Designing a minibinder against NADH-quinone oxidoreductase

The target is an NADH-quinone oxidoreductase from Chloroflexota, and the sequence used may be just one domain of it. The site spans several strands, an adjoining helical stretch and a long loop near the C-terminus. Every statement about binding here comes from computed structures, with nothing measured in the laboratory.

Target sequence: MSLESEIEEKLREEFKEKILEVKIPGEHRIFVSVPSPQVKELVNYLRQNFGLTHITTISAIDIGDDIEVLYHFFCRGVTIRLRTLVPKTEPVIDTITPIILGAILYEREIQDLLGLKVKDHPDPRRLVLPEDWPEGVYPLRRDYQVGFKGG

Starting binder, 94 residues: DDDLLDEFYRTYTRRAEDVTNAEDVKEEAIELARKLVGDDDDDLRIRAAPYESKDKIWVWLHMYDDDDDDDDRDVVHRMIATFDDDGTLRLYVR

Predicted starting complex, target first:
Amino acid sequence: MSLESEIEEKLREEFKEKILEVKIPGEHRIFVSVPSPQVKELVNYLRQNFGLTHITTISAIDIGDDIEVLYHFFCRGVTIRLRTLVPKTEPVIDTITPIILGAILYEREIQDLLGLKVKDHPDPRRLVLPEDWPEGVYPLRRDYQVGFKGG
Amino acid sequence: DDDLLDEFYRTYTRRAEDVTNAEDVKEEAIELARKLVGDDDDDLRIRAAPYESKDKIWVWLHMYDDDDDDDDRDVVHRMIATFDDDGTLRLYVR
Repeated sequence: MSLESEIEEKLREEFKEKILEVKIPGEHRIFVSVPSPQVKELVNYLRQNFGLTHITTISAIDIGDDIEVLYHFFCRGVTIRLRTLVPKTEPVIDTITPIILGAILYEREIQDLLGLKVKDHPDPRRLVLPEDWPEGVYPLRRDYQVGFKGG
Repeated sequence: DDDLLDEFYRTYTRRAEDVTNAEDVKEEAIELARKLVGDDDDDLRIRAAPYESKDKIWVWLHMYDDDDDDDDRDVVHRMIATFDDDGTLRLYVR
């Protein structure tokens, strides 16, 4: 049994119907989808039971009514992509920094660029946006209008 | 903070002296980004969001698989481009 198949088996046993989807798109890769309230629990489970400690990046994408959040972890030779959706009107996720401190800057980045609200983040300061950038404007959202935004 | 961007991202620099507005900066940034990810990624969606600050033009770039309704999304690139009034284009890649 591959490590990615073992991960799927154990996640389905522990989280049951909260696992919305699991895919193994290729060797050493696993995609997992869960509701946003289960993200922190699932990351903690992976840390405790599979030794997950490394995060590669976090991506966030405006897909219309929701923002798709993708956590990319690397664990014992396997890439784990954890996916969750949050409504664009209330785009709240829990910080995972108490479990994986390396997420701290990735979480700040998606706050800046997509307007995610990362609950309980230890240092939620702006990271990549210029100091004169207007509040409430997120450049990677679909509704961002190109034009006279400055000053 | 520029130092934080340099620590968080890999940086590529080029001179772009004929560039005078945000749309020109956007086009140059997209061109450089495509070269870095390779031409064989033709089916990537690109969103580029320019912003003119007082002395600097910013472009936020998002390149990803064009499959919003499927959870098979595999490729996501996020880049930041800046263009200073000295004619320097910088691309920050992560």

Each round mutates the best binder so far, called the reference, and compares the variant with it. The starting binder is the first reference.

1. Is the Glu23Phe and Lys54Arg variant a predicted improvement over the reference? Result: No, it is on par. Binder Glu23, in the second helix, only grazes target Val146, and phenylalanine finds no lasting partner. Loop residue Lys54 brushes target Asp132, whereas arginine rests against the target's terminal Gly151. Both positions lie at the fringe of the interface, which may explain why so little changes. The reference stays.

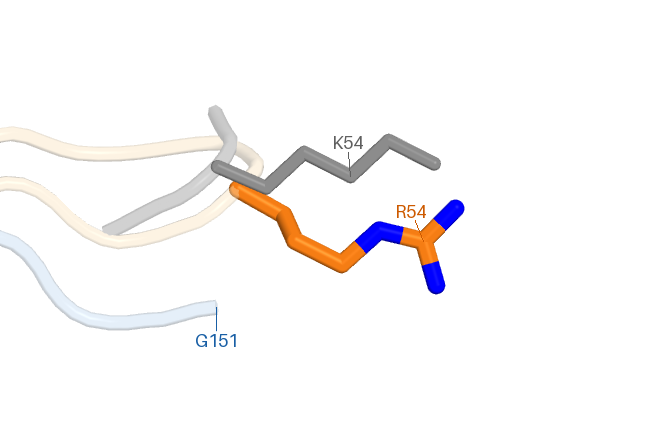
Lys54Arg beside target Gly151, with the old side chain in gray, the new one in orange and the target in blue. Dashes in these pictures mark polar contacts in a single prediction; the text counts only contacts that most of the models share.

2. Does Ile80Leu undermine the reference's predicted binding? Result: Yes, severely. Ile80, on the binder's fourth strand, leans against target Val128. With leucine, the binder cannot be placed reliably, so there are no new contacts to compare. Isoleucine branches close to the backbone and suits strands, which could matter here, but one nonpolar contact does not explain so large a drop.

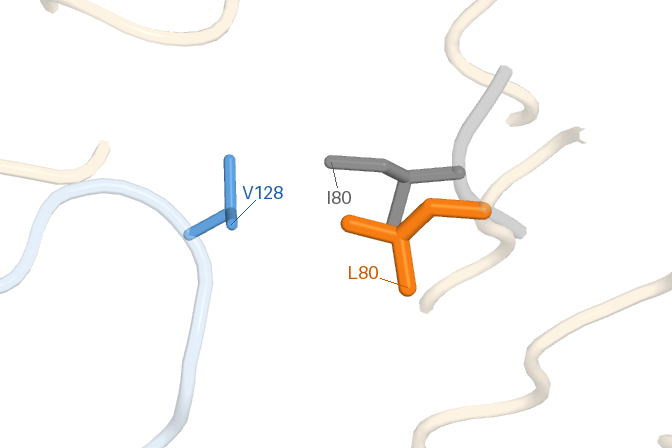
Ile80Leu with target Val128.

3. Would the binder be expected to bind better or worse after Ala49Glu? Result: Much worse. Ala49, on the second strand, nestles against target Pro139 and Tyr144. Glutamate trades Pro139 for target Val146, and the binder shifts. Binder Pro50 loses its backbone hydrogen bond to target Tyr144, while binder His62 and Tyr64 leave target Ile61. A long, charged side chain seems to fit poorly against these rings.

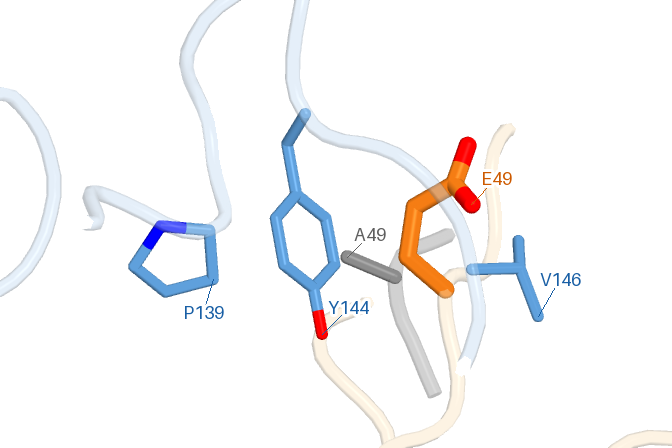
Ala49Glu with target Pro139, Tyr144 and Val146.

4. Is Arg94Gln an improvement in predicted binding? Result: No, it is a large step backward. The binder's last residue, Arg94, hydrogen-bonds to target Thr57, lies against target Tyr106 and forms a salt bridge with target Glu109. Glutamine keeps none of this, and the binder moves, losing hydrogen bonds as far away as its Tyr51 and Asp71. Arginine's reach and positive charge probably anchor this end.

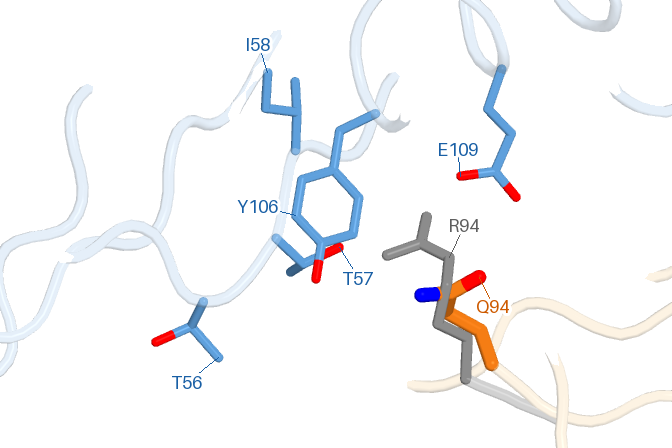
Arg94Gln with target Thr57, Tyr106 and Glu109.

5. Does Arg47Gln undercut the binding predicted for the reference? Result: No, it builds on it. Arg47, on the second strand, sits against target Arg142, pairing two positive side chains. Glutamine instead hydrogen-bonds to the backbone of target Leu140 and Arg141 and nestles against Leu140. The neutral amide likely relieves repulsion while gripping the target's loop. This variant becomes the reference.

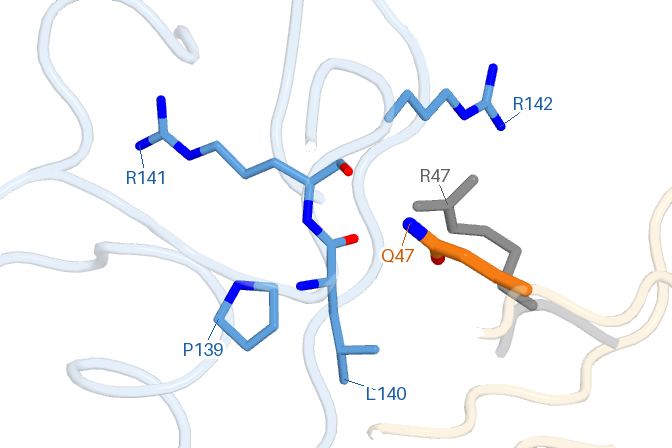
Arg47Gln with target Leu140, Arg141 and Arg142.

6. Would predicted binding be better or worse after Phe8Leu? Result: Neither, it should be similar. Phe8, in the binder's first helix, covers target Leu105, Tyr106 and Leu127. Leucine reaches only Leu105, so the ring's wider coverage appears dispensable when a nonpolar side chain remains. The reference keeps phenylalanine.

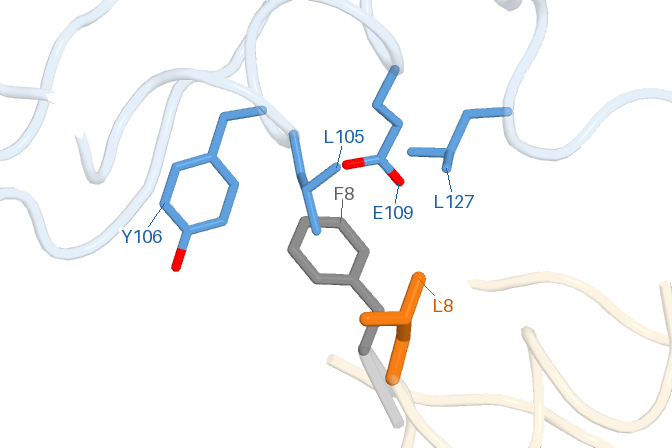
Phe8Leu with target Leu105, Tyr106 and Leu127.

7. Is the Asp71Gly and Arg78Tyr variant an improvement in the model? Result: No, it is about level. Glycine at loop position 71 keeps a backbone hydrogen bond to target Arg81, but sheds both a salt bridge with target Lys23 and an unfavorable approach to target Glu21. On the fourth strand, Arg78 forms a salt bridge with target Glu109 and hydrogen-bonds to the backbone of target Ile58. Tyrosine bonds to the target's Ala60 backbone instead and extends its packing to target Ser59 and Ile110. Gains and losses may cancel, and neither mutation is kept.

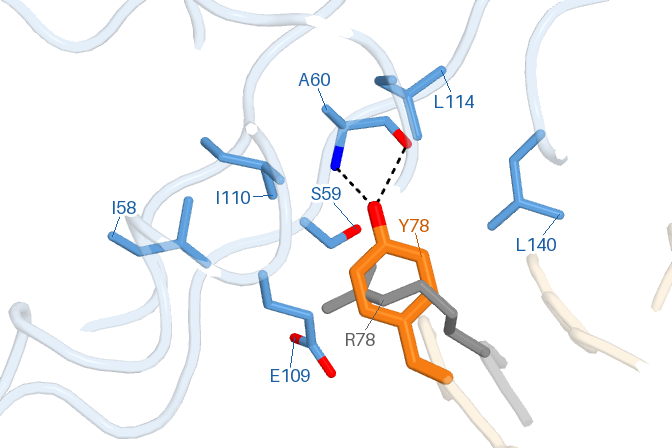
Arg78Tyr with target Ile58, Ser59, Ala60, Glu109 and Ile110.

8. Do Tyr64Gly and Asp74Ser undermine predicted binding? Result: Yes, badly. Tyr64, on the third strand, rests on target Ile61, and Asp74, on the fourth, pairs with the positive charge of target Arg29. Neither replacement holds on to the target, and binder Ser53 also loses its hydrogen bond to target Asp132. Glycine may loosen the strand as well, but the two mutations' effects cannot be separated.

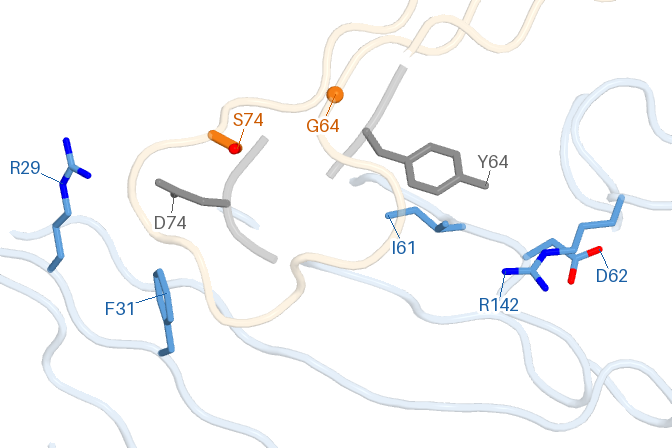
Tyr64Gly and Asp74Ser with target Arg29 and Ile61.

9. Would the modelled binder bind better or worse after Ser53Trp? Result: Far worse. Loop residue Ser53 hydrogen-bonds to target Asp132. Tryptophan also bonds to Asp132 and adds contacts with target Pro130, Phe148, Gly150 and Gly151. However, the binder shifts, and its Phe8 comes away from target Leu105, Tyr106 and Leu127. The bulky ring appears to gain local contact at the expense of the overall fit.

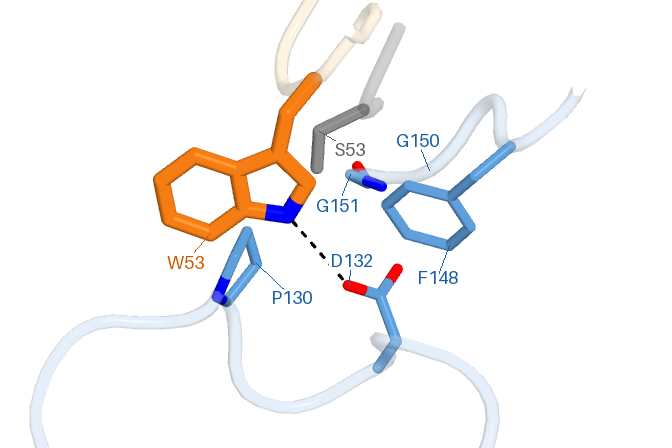
Ser53Trp with target Pro130, Asp132, Phe148, Gly150 and Gly151.

10. Is Tyr51His a predicted improvement over the reference? Result: No, it is a step backward. Tyr51, on the second strand, lies along target Pro130, Asp132, Trp133 and Pro134, hydrogen-bonding to both the backbone and side chain of Asp132. Histidine touches only Trp133. Its smaller ring is probably too short to fill this bend in the target's loop and reach those bonding partners.

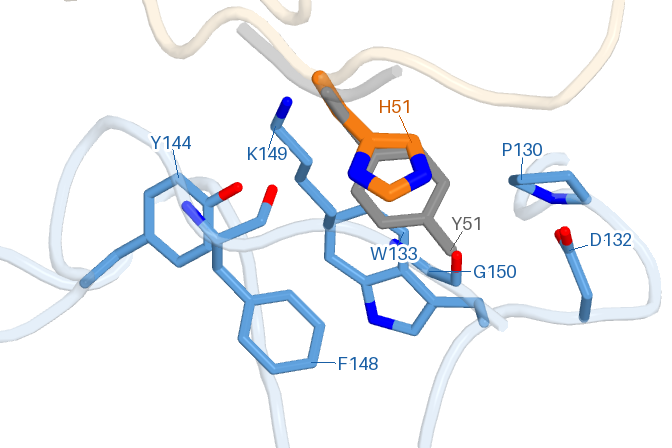
Tyr51His with target Pro130, Asp132 and Trp133.

11. Does Arg73Lys weaken the reference's predicted hold on the target? Result: Yes, it does. Loop residue Arg73 lies against target Ile61, forms a salt bridge with target Glu68 and hydrogen-bonds through its backbone to target Arg81. Lysine keeps the charge but makes no stable contact, and binder Tyr64 and Asp71 lose contacts too. Arginine's broad, flat tip may be what holds this loop against the target.

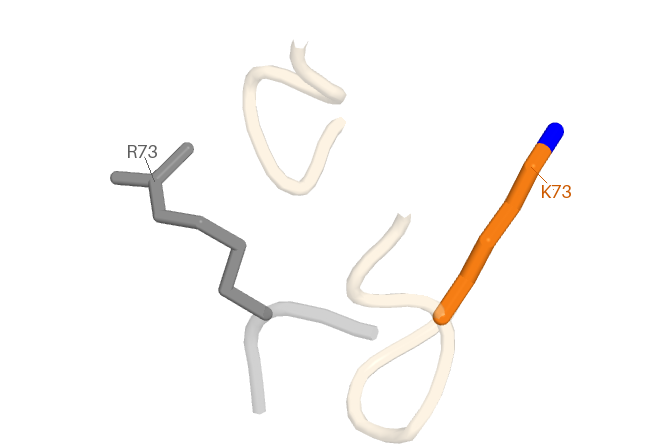
Arg73Lys, with the old binder laid onto the new pose and no target residue near enough to draw.

12. Would predicted binding be better or worse after Tyr51Phe and Arg94Leu? Result: Much worse. The model yields no trustworthy placement for this variant. Phenylalanine lacks the hydroxyl that Tyr51 can offer target Asp132, and leucine cannot replace Arg94's bonds to target Thr57 and Glu109. Rounds 4 and 10 suggest both positions are sensitive, so the blame cannot be assigned to one.

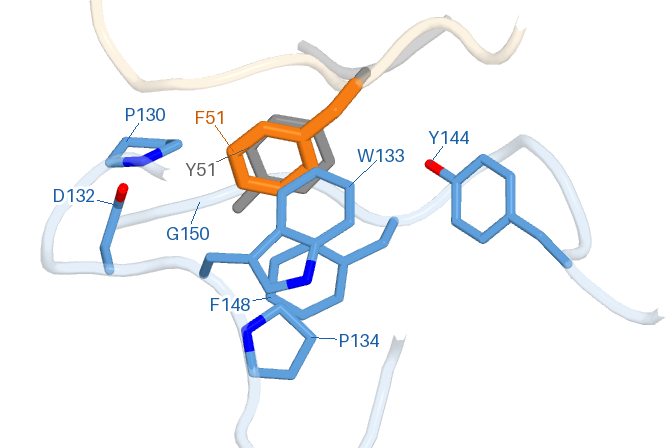
Tyr51Phe with target Pro130, Asp132, Trp133 and Pro134.

13. Is the Trp60Ile variant an improvement for modelled binding? Result: No, it is a major setback. From the third strand, Trp60 fills a nonpolar patch formed by target Leu113, Val128, Leu129, Pro130, Trp133, Pro139 and Leu140. Isoleucine reaches only Leu129 and Pro139, and binder Gln47 loses its bond to the backbone of target Arg141. Being hydrophobic is apparently not enough, since the smaller side chain leaves much of the patch uncovered.

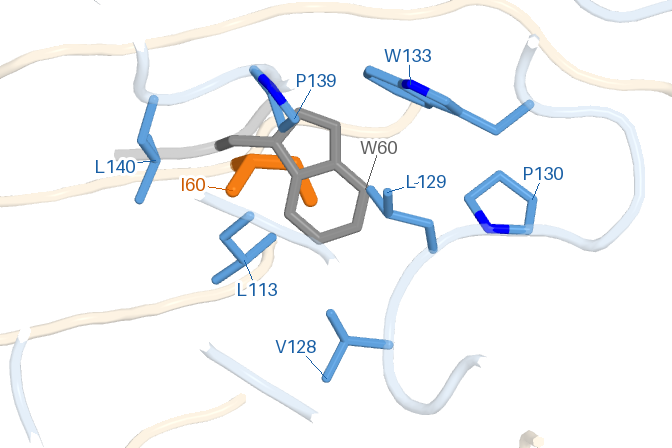
Trp60Ile with target Leu113, Val128, Leu129, Pro130, Trp133, Pro139 and Leu140.

14. Do Pro50Ala and Arg78Lys erode the reference's predicted binding? Result: No, they improve it. On the second strand, Ala50 gives up proline's contact with target Val146 but keeps the backbone hydrogen bond to target Tyr144. Lys78 packs less than arginine, yet retains the bonds to target Glu109 and the Ile58 backbone and adds one to target Thr57. Binder Trp60 gains a hydrogen bond to the backbone of target Val128, although binder Tyr51 loses its bond to the side chain of target Asp132. Either mutation could be responsible, and both enter the new reference.

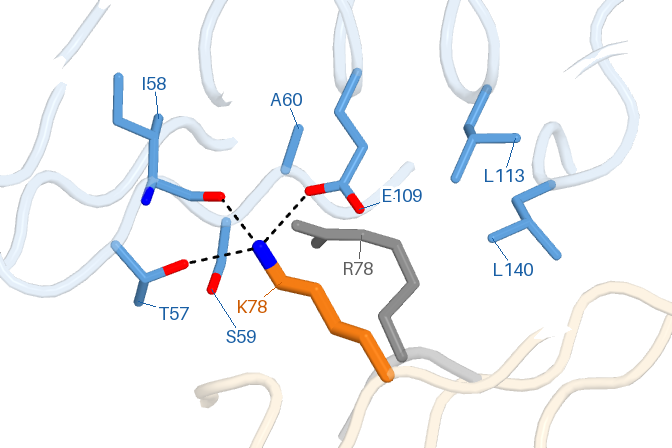
Arg78Lys with target Thr57, Ile58 and Glu109.

15. Would the binder be predicted to bind better or worse after Ala49Gly? Result: Worse. Without alanine's methyl group, position 49 only skims target Pro139 and Tyr144, and binder Gln47 loses its hydrogen bond to the backbone of target Leu140. Together with round 3, this suggests a snug spot that glycine underfills and glutamate crowds.

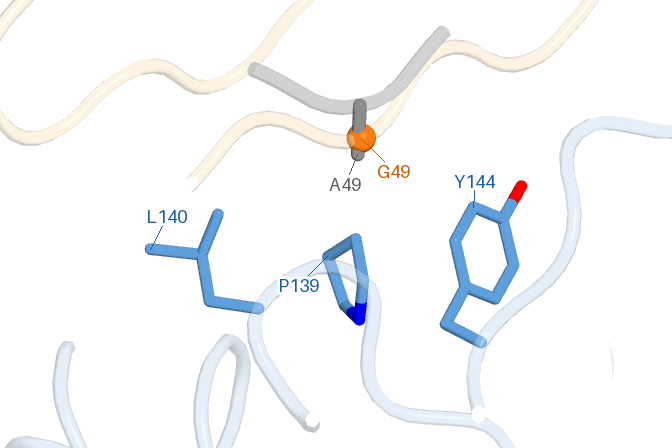
Ala49Gly with target Pro139, Leu140 and Tyr144.

16. Is the Leu4Ala and Ala50Gly variant a predicted advance on the reference? Result: No, it falls behind. Leu4, in the first helix, sits against target Leu127, which alanine hardly reaches. Gly50 preserves the backbone bond to target Tyr144, but binder Ser53 and Lys54 lose their hydrogen bonds to target Asp132. Thinner nonpolar packing, a more flexible strand or both could account for the decline.

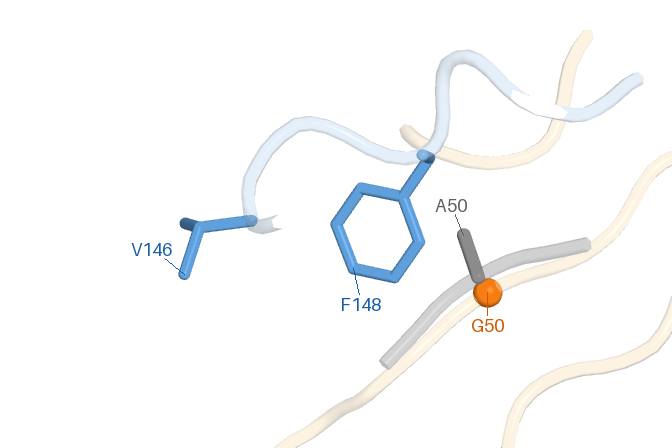
Ala50Gly with target Val146 and Phe148.

17. Do Asp1Gly and Asp70Thr undermine the reference's expected binding? Result: No, the variant keeps pace. Binder Asp1 only brushes target Leu127, loop residue Asp70 has no regular partner in this reference, and neither replacement engages the target. Binder Asp71 loses both its attraction to target Lys23 and its repulsion from target Glu21, perhaps an even trade. The reference is unchanged.

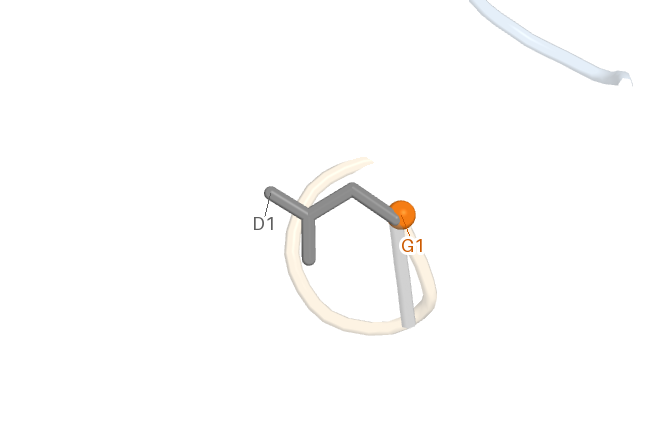
Asp1Gly, with no target residue close enough to be shown.

18. Would predicted binding be better or worse after Ser53Asp? Result: Far worse. No dependable binding arrangement emerges. Ser53 hydrogen-bonds to target Asp132, and aspartate would put a second negative charge beside that partner. Repulsion is a plausible cause, and with round 9 it suggests that this position suits a side chain both small and uncharged.

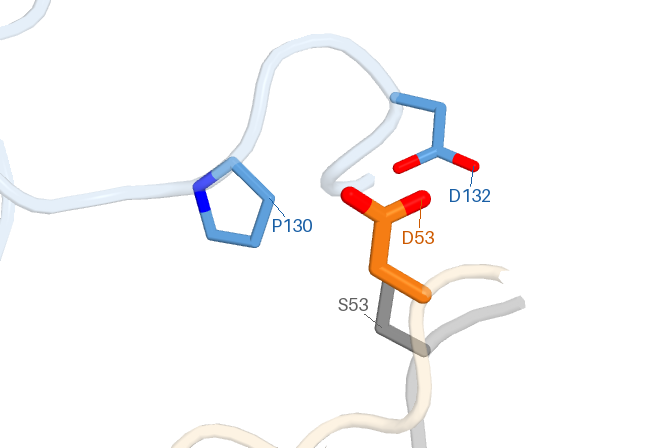
Ser53Asp with target Pro130 and Asp132.

The best design overall is the reference from round 14, carrying Arg47Gln, Pro50Ala and Arg78Lys. It is predicted to bind far better than the starting binder, and its interface is modelled with confidence.

Final binder: DDDLLDEFYRTYTRRAEDVTNAEDVKEEAIELARKLVGDDDDDLRIQAAAYESKDKIWVWLHMYDDDDDDDDRDVVHKMIATFDDDGTLRLYVR

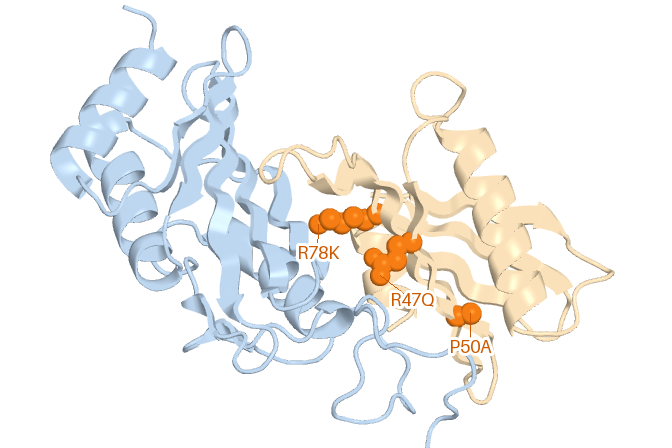
The final complex, with the target in pale blue, the binder in pale orange and side chains that differ from the start as orange spheres.

What does this target want from a binder? Along its long loop, the predictions favor closely matched shapes. Binder Trp60 covers the nonpolar patch around target Leu129, Pro130 and Trp133, binder Ala49 fits against target Pro139 and Tyr144, and binder Ile80 meets target Val128. Beside target Asp132, they favor tyrosine at binder position 51 and a small, neutral serine at 53. Near target Leu140 and Arg142, glutamine is preferred to arginine at binder position 47.

At the target's acidic residues, the predictions favor long, positive side chains: binder Arg94 for target Glu109 and binder Arg73 for target Glu68. Binder Lys78 also pairs with target Glu109, though its benefit is seen only alongside Ala50, and tyrosine there is tolerated alongside Gly71. Binder positions 1, 8, 23, 54 and 70 accept the substitutions tried.

The predictions argue against shrinking binder Trp60 or Tyr51, putting bulk or negative charge at 49 or 53, and removing the charge at 94. Glycine on the second or third strand appears only in variants that fare worse. Even conservative swaps such as Ile80Leu and Arg73Lys lower predicted binding, so side-chain shape deserves as much care here as charge.